# Recognition of a phage head-tail adaptor by a nanobody

The target, a phage head-tail adaptor from Archaeoglobales, or possibly one domain of it: MSFEHILEKRGYPVQIIKIQEVNNNGIIQRTESDPIQTKAIVQSLSKEELTYWRDLGYAKVQLKAYFRPDESIDVGDMVEIDGKRYHIKTFENHTAVGINGYKVAILGEEHDG

The starting nanobody: QVQLQESGGGLVQPGGSLRLSCAASGSLFSLYVMGWYRQDPGKGRELVALIRPDGRTRYAGSVKGRFTISRDNAKNTVYLEMSSLKPEDTAVYYCNAVDPGSLFGFRGFWGQGTQVTVSS

This is the structural model for those sequences.
Amino acid sequence: MSFEHILEKRGYPVQIIKIQEVNNNGIIQRTESDPIQTKAIVQSLSKEELTYWRDLGYAKVQLKAYFRPDESIDVGDMVEIDGKRYHIKTFENHTAVGINGYKVAILGEEHDG
Amino acid sequence: QVQLQESGGGLVQPGGSLRLSCAASGSLFSLYVMGWYRQDPGKGRELVALIRPDGRTRYAGSVKGRFTISRDNAKNTVYLEMSSLKPEDTAVYYCNAVDPGSLFGFRGFWGQGTQVTVSS
């Protein structure tokens, strides 16, 4: 079973907004891409998962999203889901039993206050 | 399902060294983020060290430079080399295995713990 098959059945429409920040002599210049339409499997983080991520320094994370392994995402990019924007706080390439690779991104608010 | 068994704890003098081992049973050890946590009586569990499947590591500030986590995927075993031990390192040490990216739900597994006591 491939991740593409699972994404076809369980995927949810999301938009990726690529963020480029350039530090030019102490001045941060930020640009946003046009939204990129794609699909992801989106899940809320459980209480146990929130504890795990908090122990790793991620206190304001809310969701995880699973993307195709070739999806162009980076830390700091945004994912828009139902009109609400989240930042990609971290992501990893991942493999699971019987499934080819995918990316798993942890999404949350811009500040971990 | 993963079962974890720690070993290597004991009594040691300040400045001493110990090596903890955690043997995992079950398949797919190579997919888990492995970790060591510790707990004083009456306190919450705190992270000591993590090692990802790709070998990247993370340490709590209090142990950085003194402890080293490693893994041997062929033996399904994770290790914690502890050196320059201090009385404040006294705790029960727990092995942890997590697949944080599983599509089939979050799965975390814990060992039973091994006591480390650092005292004169």

The site includes a helical stretch of the target from Glu48 to Leu56, strands bearing Lys64, Tyr66, Glu92, His94 and Tyr102, a loop around Val97, and the N-terminal helix. All structures and binding effects here come from computer modelling, not from measurement.

Residues are numbered sequentially along each chain, not by an antibody scheme. Every swap is made in the nanobody and compared with the current lead, the best design so far. At first this is the starting sequence, which the model cannot place reliably on the target.

## 1. Position 103

Swapping Leu103 to Tyr in CDR3 comes out behind in the prediction. A branched aliphatic side chain becomes a larger phenol, but neither version docks convincingly, so contacts cannot explain the loss.

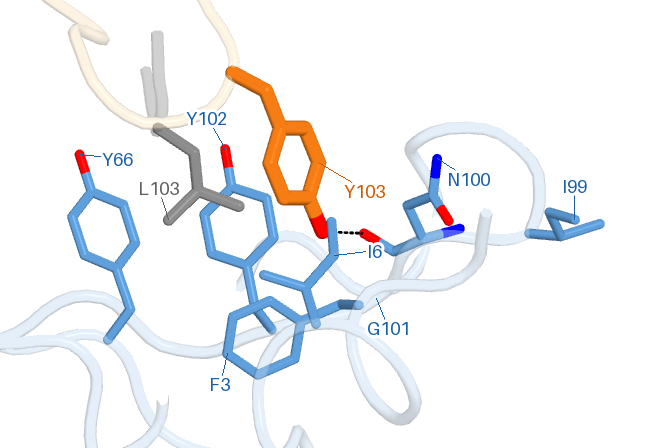
Leu103 to Tyr near target Phe3, Ile6, Tyr66 and Tyr102, with the old side chain gray, the new one orange and target residues blue. Here and below, any dashes link polar atoms that lie close in one sampled model; the text counts only contacts that most of the models share.

## 2. Position 106

With Phe106 to Leu, also in CDR3, the design falls behind in the prediction. The position stays hydrophobic but loses its flat ring, and the binding mode remains uncertain.

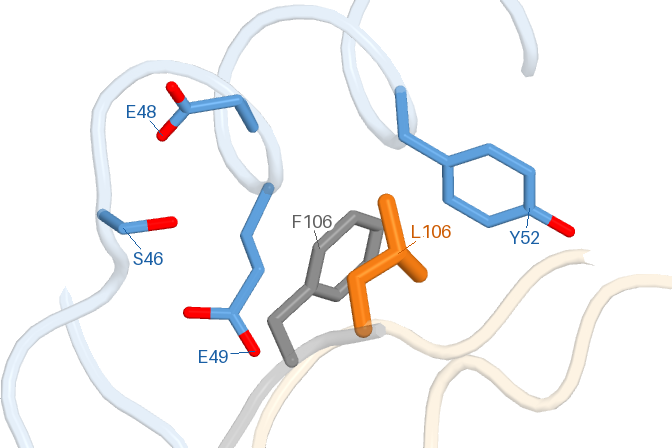
Phe106 to Leu, with target Glu48, Glu49 and Tyr52.

## 3. Position 101

Gly101 to Ser comes out behind in the prediction. Serine restricts the backbone more than glycine, which may hinder CDR3, though there is no dependable pose to check this against.

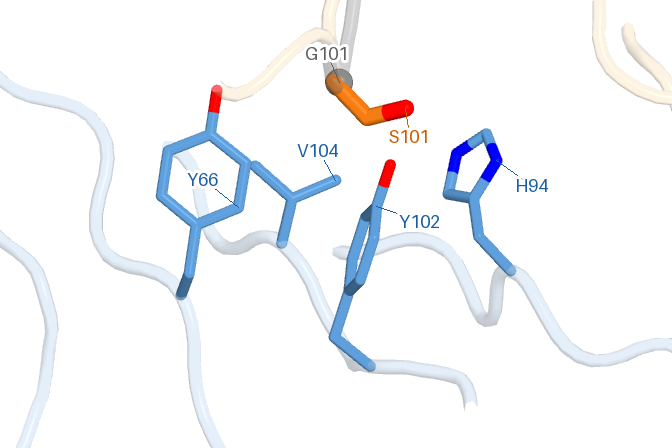
Gly101 to Ser, with target Tyr66, His94, Tyr102 and Val104.

## 4. Positions 50, 101 and 106

This step combines Leu50 to Ile in CDR2 with Gly101 to Lys and Phe106 to Leu, and the prediction puts it behind. No clear interface forms. Leu106 has already lost ground alone, but each swap's share here is unknown.

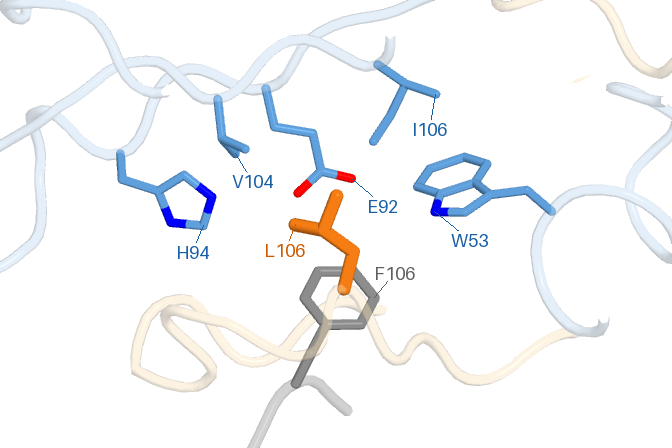
Phe106 to Leu, with the old binder laid onto the new pose, near target Trp53, Glu92 and His94.

## 5. Position 31

Leu31 to Phe in CDR1 comes out about level in the prediction. A pose now emerges, with the ring against target Thr95 and Ala96, but it brings no clear advantage and Leu31 stays.

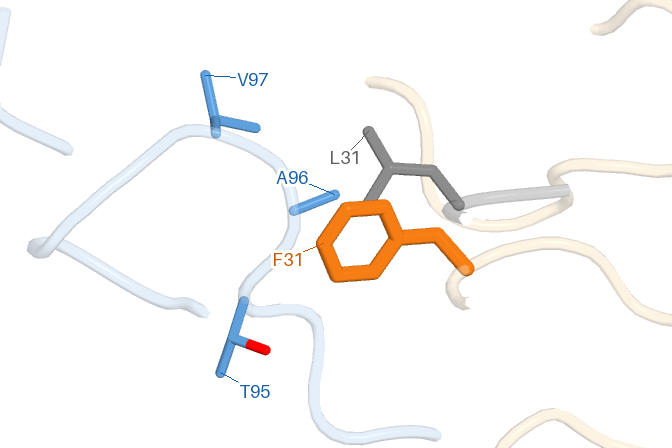
Leu31 to Phe, with target Thr95, Ala96 and Val97.

## 6. Position 104

The CDR3 swap Phe104 to Val ends up behind in the prediction. Valine offers much less nonpolar surface, although with both versions poorly placed, no particular lost contact can be blamed.

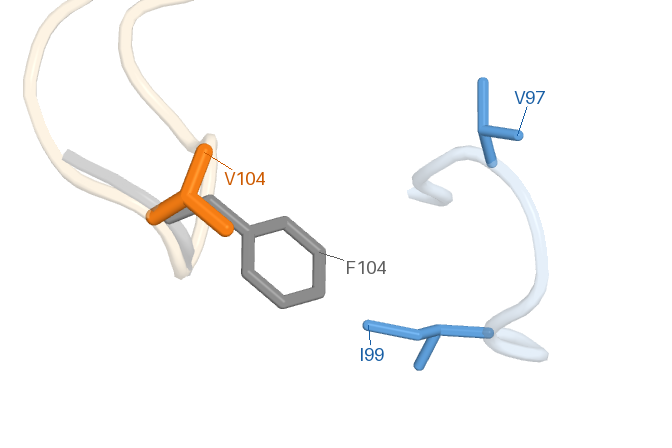
Phe104 to Val, with target Val97 and Ile99.

## 7. Positions 33, 106 and 108

Together, Val33 to Thr in CDR1 and Phe106 to Met and Gly108 to Pro in CDR3 come out behind in the prediction. They add a hydroxyl, remove a ring and stiffen the backbone. The pose stays unresolved and their effects cannot be separated.

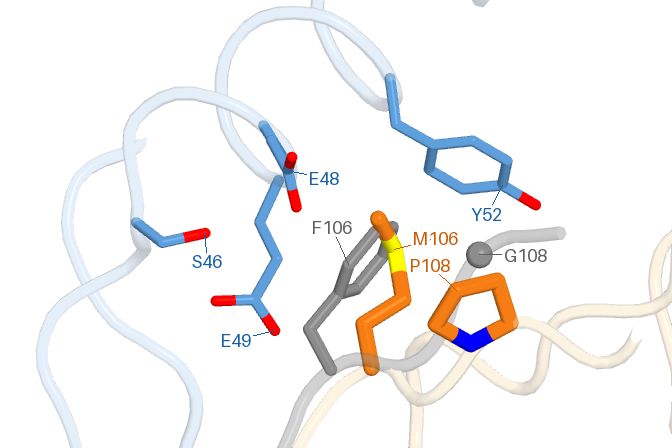
Phe106 to Met and Gly108 to Pro, with target Glu48, Glu49 and Tyr52.

## 8. Position 33

Alone, Val33 to Thr draws about even in the prediction. The nanobody now takes up a defined position, with threonine touching and hydrogen-bonding to target Tyr52. That is not enough to displace the current lead.

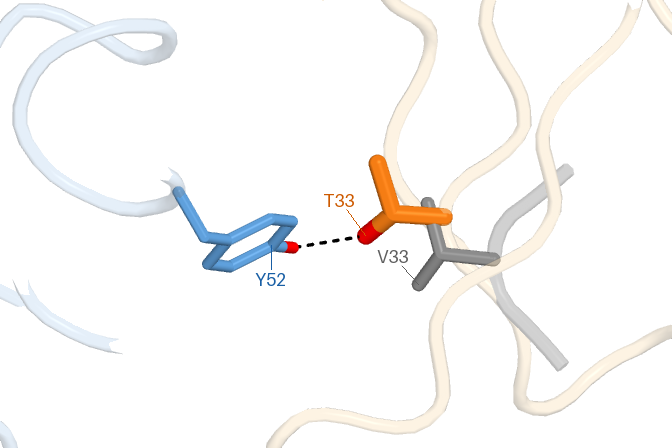
Val33 to Thr, with target Tyr52.

## 9. Position 58

Arg58 to Met in CDR2 leaves the prediction roughly level. A pose appears in which the uncharged methionine rests on target Leu56, a reasonable hydrophobic pairing with no evident benefit. The starting sequence remains the current lead.

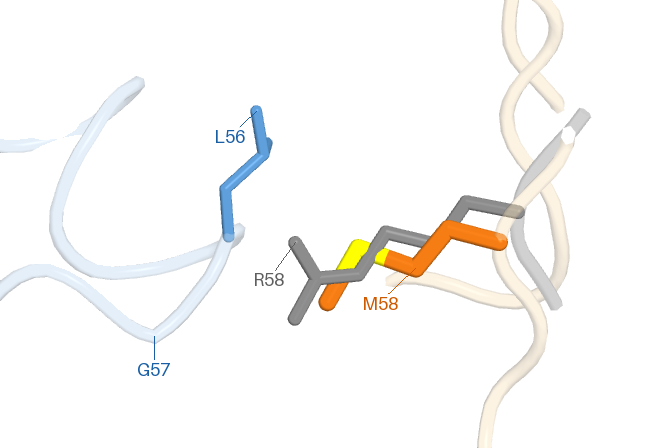
Arg58 to Met, with target Leu56 and Gly57.

## 10. Position 100

Pro100 to Trp in CDR3 comes out far ahead in the prediction and becomes the current lead. Where the proline version had no settled pose, tryptophan nestles against target Tyr52, Trp53, Glu92, Val104 and Ile106, and a backbone hydrogen bond links it to target Lys64.

The broad indole suits this largely aromatic and aliphatic pocket, and probably anchors the loop by bridging helix and strands. Removing proline's backbone constraint may help too.

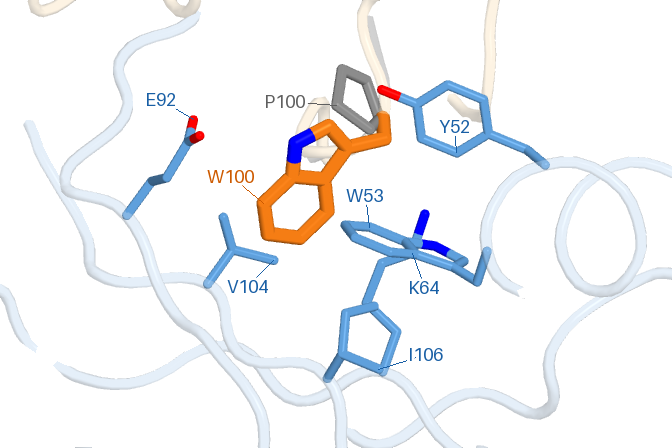
Pro100 to Trp, with target Tyr52, Trp53, Lys64, Glu92, Val104 and Ile106.

## 11. Positions 100, 103 and 106

Trp100 to Leu, Leu103 to Phe and Phe106 to His together fall far behind in the prediction. In the current lead, Trp100 fills its pocket, Leu103 lies against target Phe3, Tyr66, Ile99 and Tyr102, and Phe106 meets target Glu49 and Tyr52. After the swaps, the pose is no longer reliable. Leucine may be too small to replace the indole, but the other changes could also contribute.

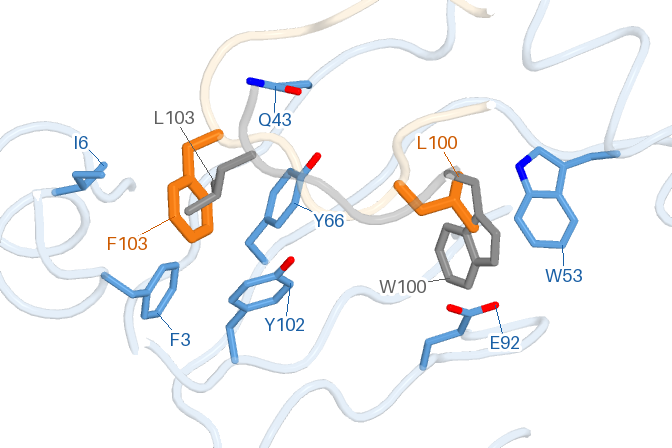
Leu103 to Phe and Trp100 to Leu, with target Phe3, Trp53, Tyr66, Glu92 and Tyr102.

## 12. Positions 103, 104 and 108

The prediction puts Leu103 to Ile, Phe104 to Tyr and Gly108 to Arg ahead, and all three enter the current lead.

Ile103 keeps leucine's packing with target Tyr66 and Tyr102 and its backbone hydrogen bond to the latter, while trading target Phe3 and Ile99 for Ile41. Tyr104 retains phenylalanine's contacts with target Ala96 and Ile99, and also touches Val97 and hydrogen-bonds to its backbone. Arg108 only grazes target Glu48, Tyr52 and Asp55, where glycine made no lasting contact.

Elsewhere, binder Leu31 gains contact with target His94 and Thr95, and binder Arg58 shifts its hydrogen bond from the backbone of target Leu56 to that of Asp55. The tyrosine hydroxyl and a positive charge near acidic residues are both plausible contributors, but neither is tested alone.

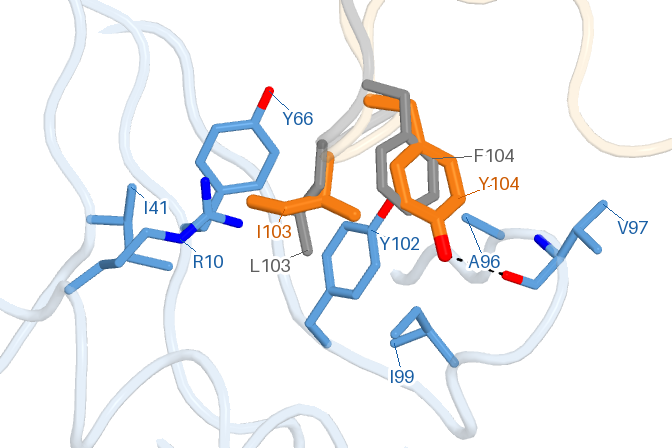
Leu103 to Ile and Phe104 to Tyr, with target Ile41, Tyr66, Ala96, Val97, Ile99 and Tyr102.

## 13. Positions 33, 53 and 100

Val33 to Met, Pro53 to Lys in CDR2 and Trp100 to Lys come out far behind in the prediction. Previously Val33 lay against target Tyr52, Pro53 brushed target Glu92, and Trp100 occupied the pocket. Now the model finds no trustworthy pose. Lysine would bring a charge into mostly nonpolar surroundings, close to target Lys64, which is a likely cause, though not an isolated one.

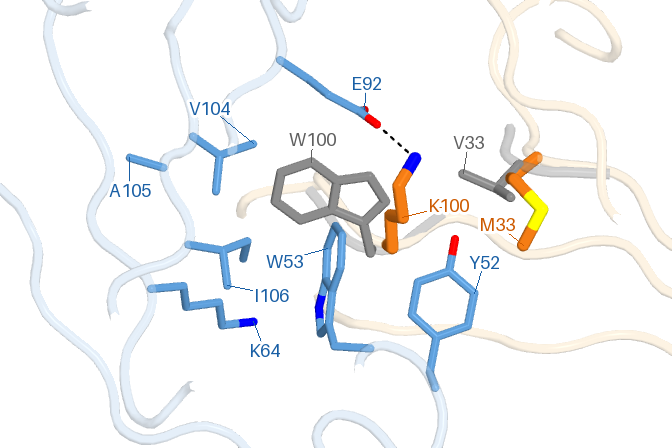
Trp100 to Lys and Val33 to Met, with target Tyr52, Trp53, Lys64 and Glu92.

## 14. Position 33

Val33 to Thr, now made in the current lead, comes out ahead in the prediction and is kept. Threonine is nearly valine's shape, so it preserves the packing on target Tyr52 while adding a hydrogen bond to it. Binder Trp100 gains a hydrogen bond to target Glu92 and contact with Ala105. Binder Arg52 reaches target Leu56, while binder Arg58 loses its bond to the backbone of target Asp55.

The same swap was about level in step 8, suggesting that the hydroxyl pays off only once CDR3 holds the nanobody in place.

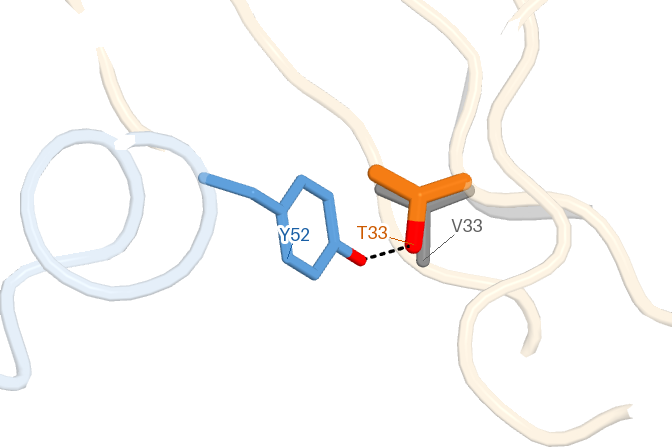
Val33 to Thr, with target Tyr52.

## 15. Position 99

Asp99 to Ile in CDR3 finishes about level in the prediction. A hydrogen bond to target His94 gives way to packing against the same residue, apparently an even trade. The current lead keeps Asp99.

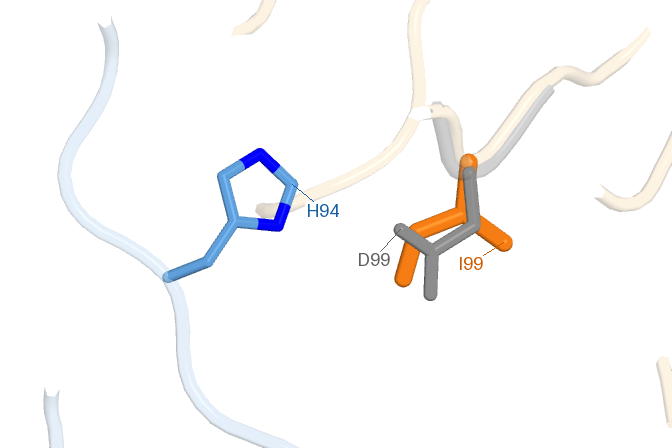
Asp99 to Ile, with target His94.

## 16. Position 103

Reverting Ile103 to Leu comes out roughly even in the prediction, so isoleucine stays. In the current lead it touches target Ile6, Tyr66 and Tyr102. Leucine does the same, keeps the backbone hydrogen bond to Tyr102, and also reaches target Phe3 and Ile99. Either isomer seems to fit, which suggests that the gain in step 12 owes more to the other swaps.

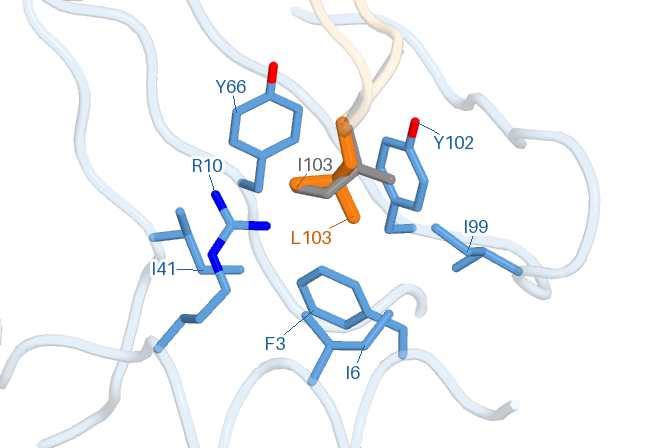
Ile103 to Leu, with target Phe3, Ile6, Tyr66, Ile99 and Tyr102.

## The resulting design

The best design overall is the one from step 14: QVQLQESGGGLVQPGGSLRLSCAASGSLFSLYTMGWYRQDPGKGRELVALIRPDGRTRYAGSVKGRFTISRDNAKNTVYLEMSSLKPEDTAVYYCNAVDWGSIYGFRRFWGQGTQVTVSS

It carries Val33 to Thr, Pro100 to Trp, Leu103 to Ile, Phe104 to Tyr and Gly108 to Arg. It comes out far ahead of the start in the prediction, with a confidently modelled interface.

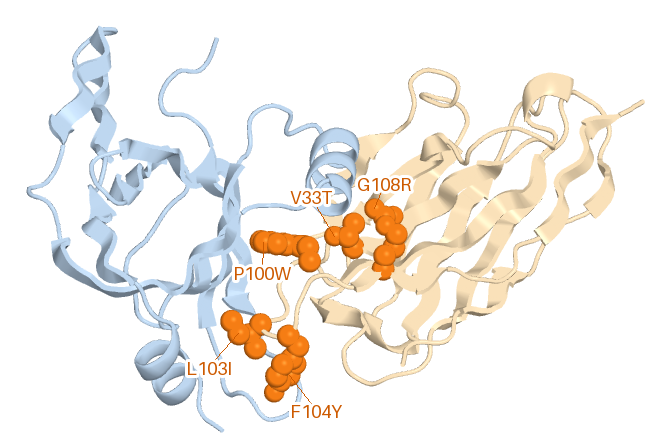
The whole final complex, with the target pale blue, the binder pale orange and side chains that differ from the start as orange spheres.

## What this target wants

Above all, the predictions favor tryptophan at binder position 100, in the pocket lined by target Tyr52, Trp53, Val104 and Ile106. Beside it, binder Gly101, Ser102 and Ile103 make backbone hydrogen bonds involving target His94, Tyr66 and Tyr102. Position 103 suits leucine or isoleucine, and 104 an aromatic ring against the target's Val97 loop, with tyrosine adding a hydrogen bond.

Along the target helix, the favored design sets Thr33 and Phe106 against Tyr52, and its Arg108 forms a modelled salt bridge with Glu48. The unchanged binder Arg52 pairs with target Glu92, while framework Tyr37 and Leu47 meet target Asp55. Binder position 99 tolerates aspartate or isoleucine.

The predictions argue against replacing Gly101 or Phe106, enlarging 103 to an aromatic residue, or shrinking 104, although that evidence comes from poorly placed designs or combined swaps. The steepest predicted losses come from the combinations that remove Trp100.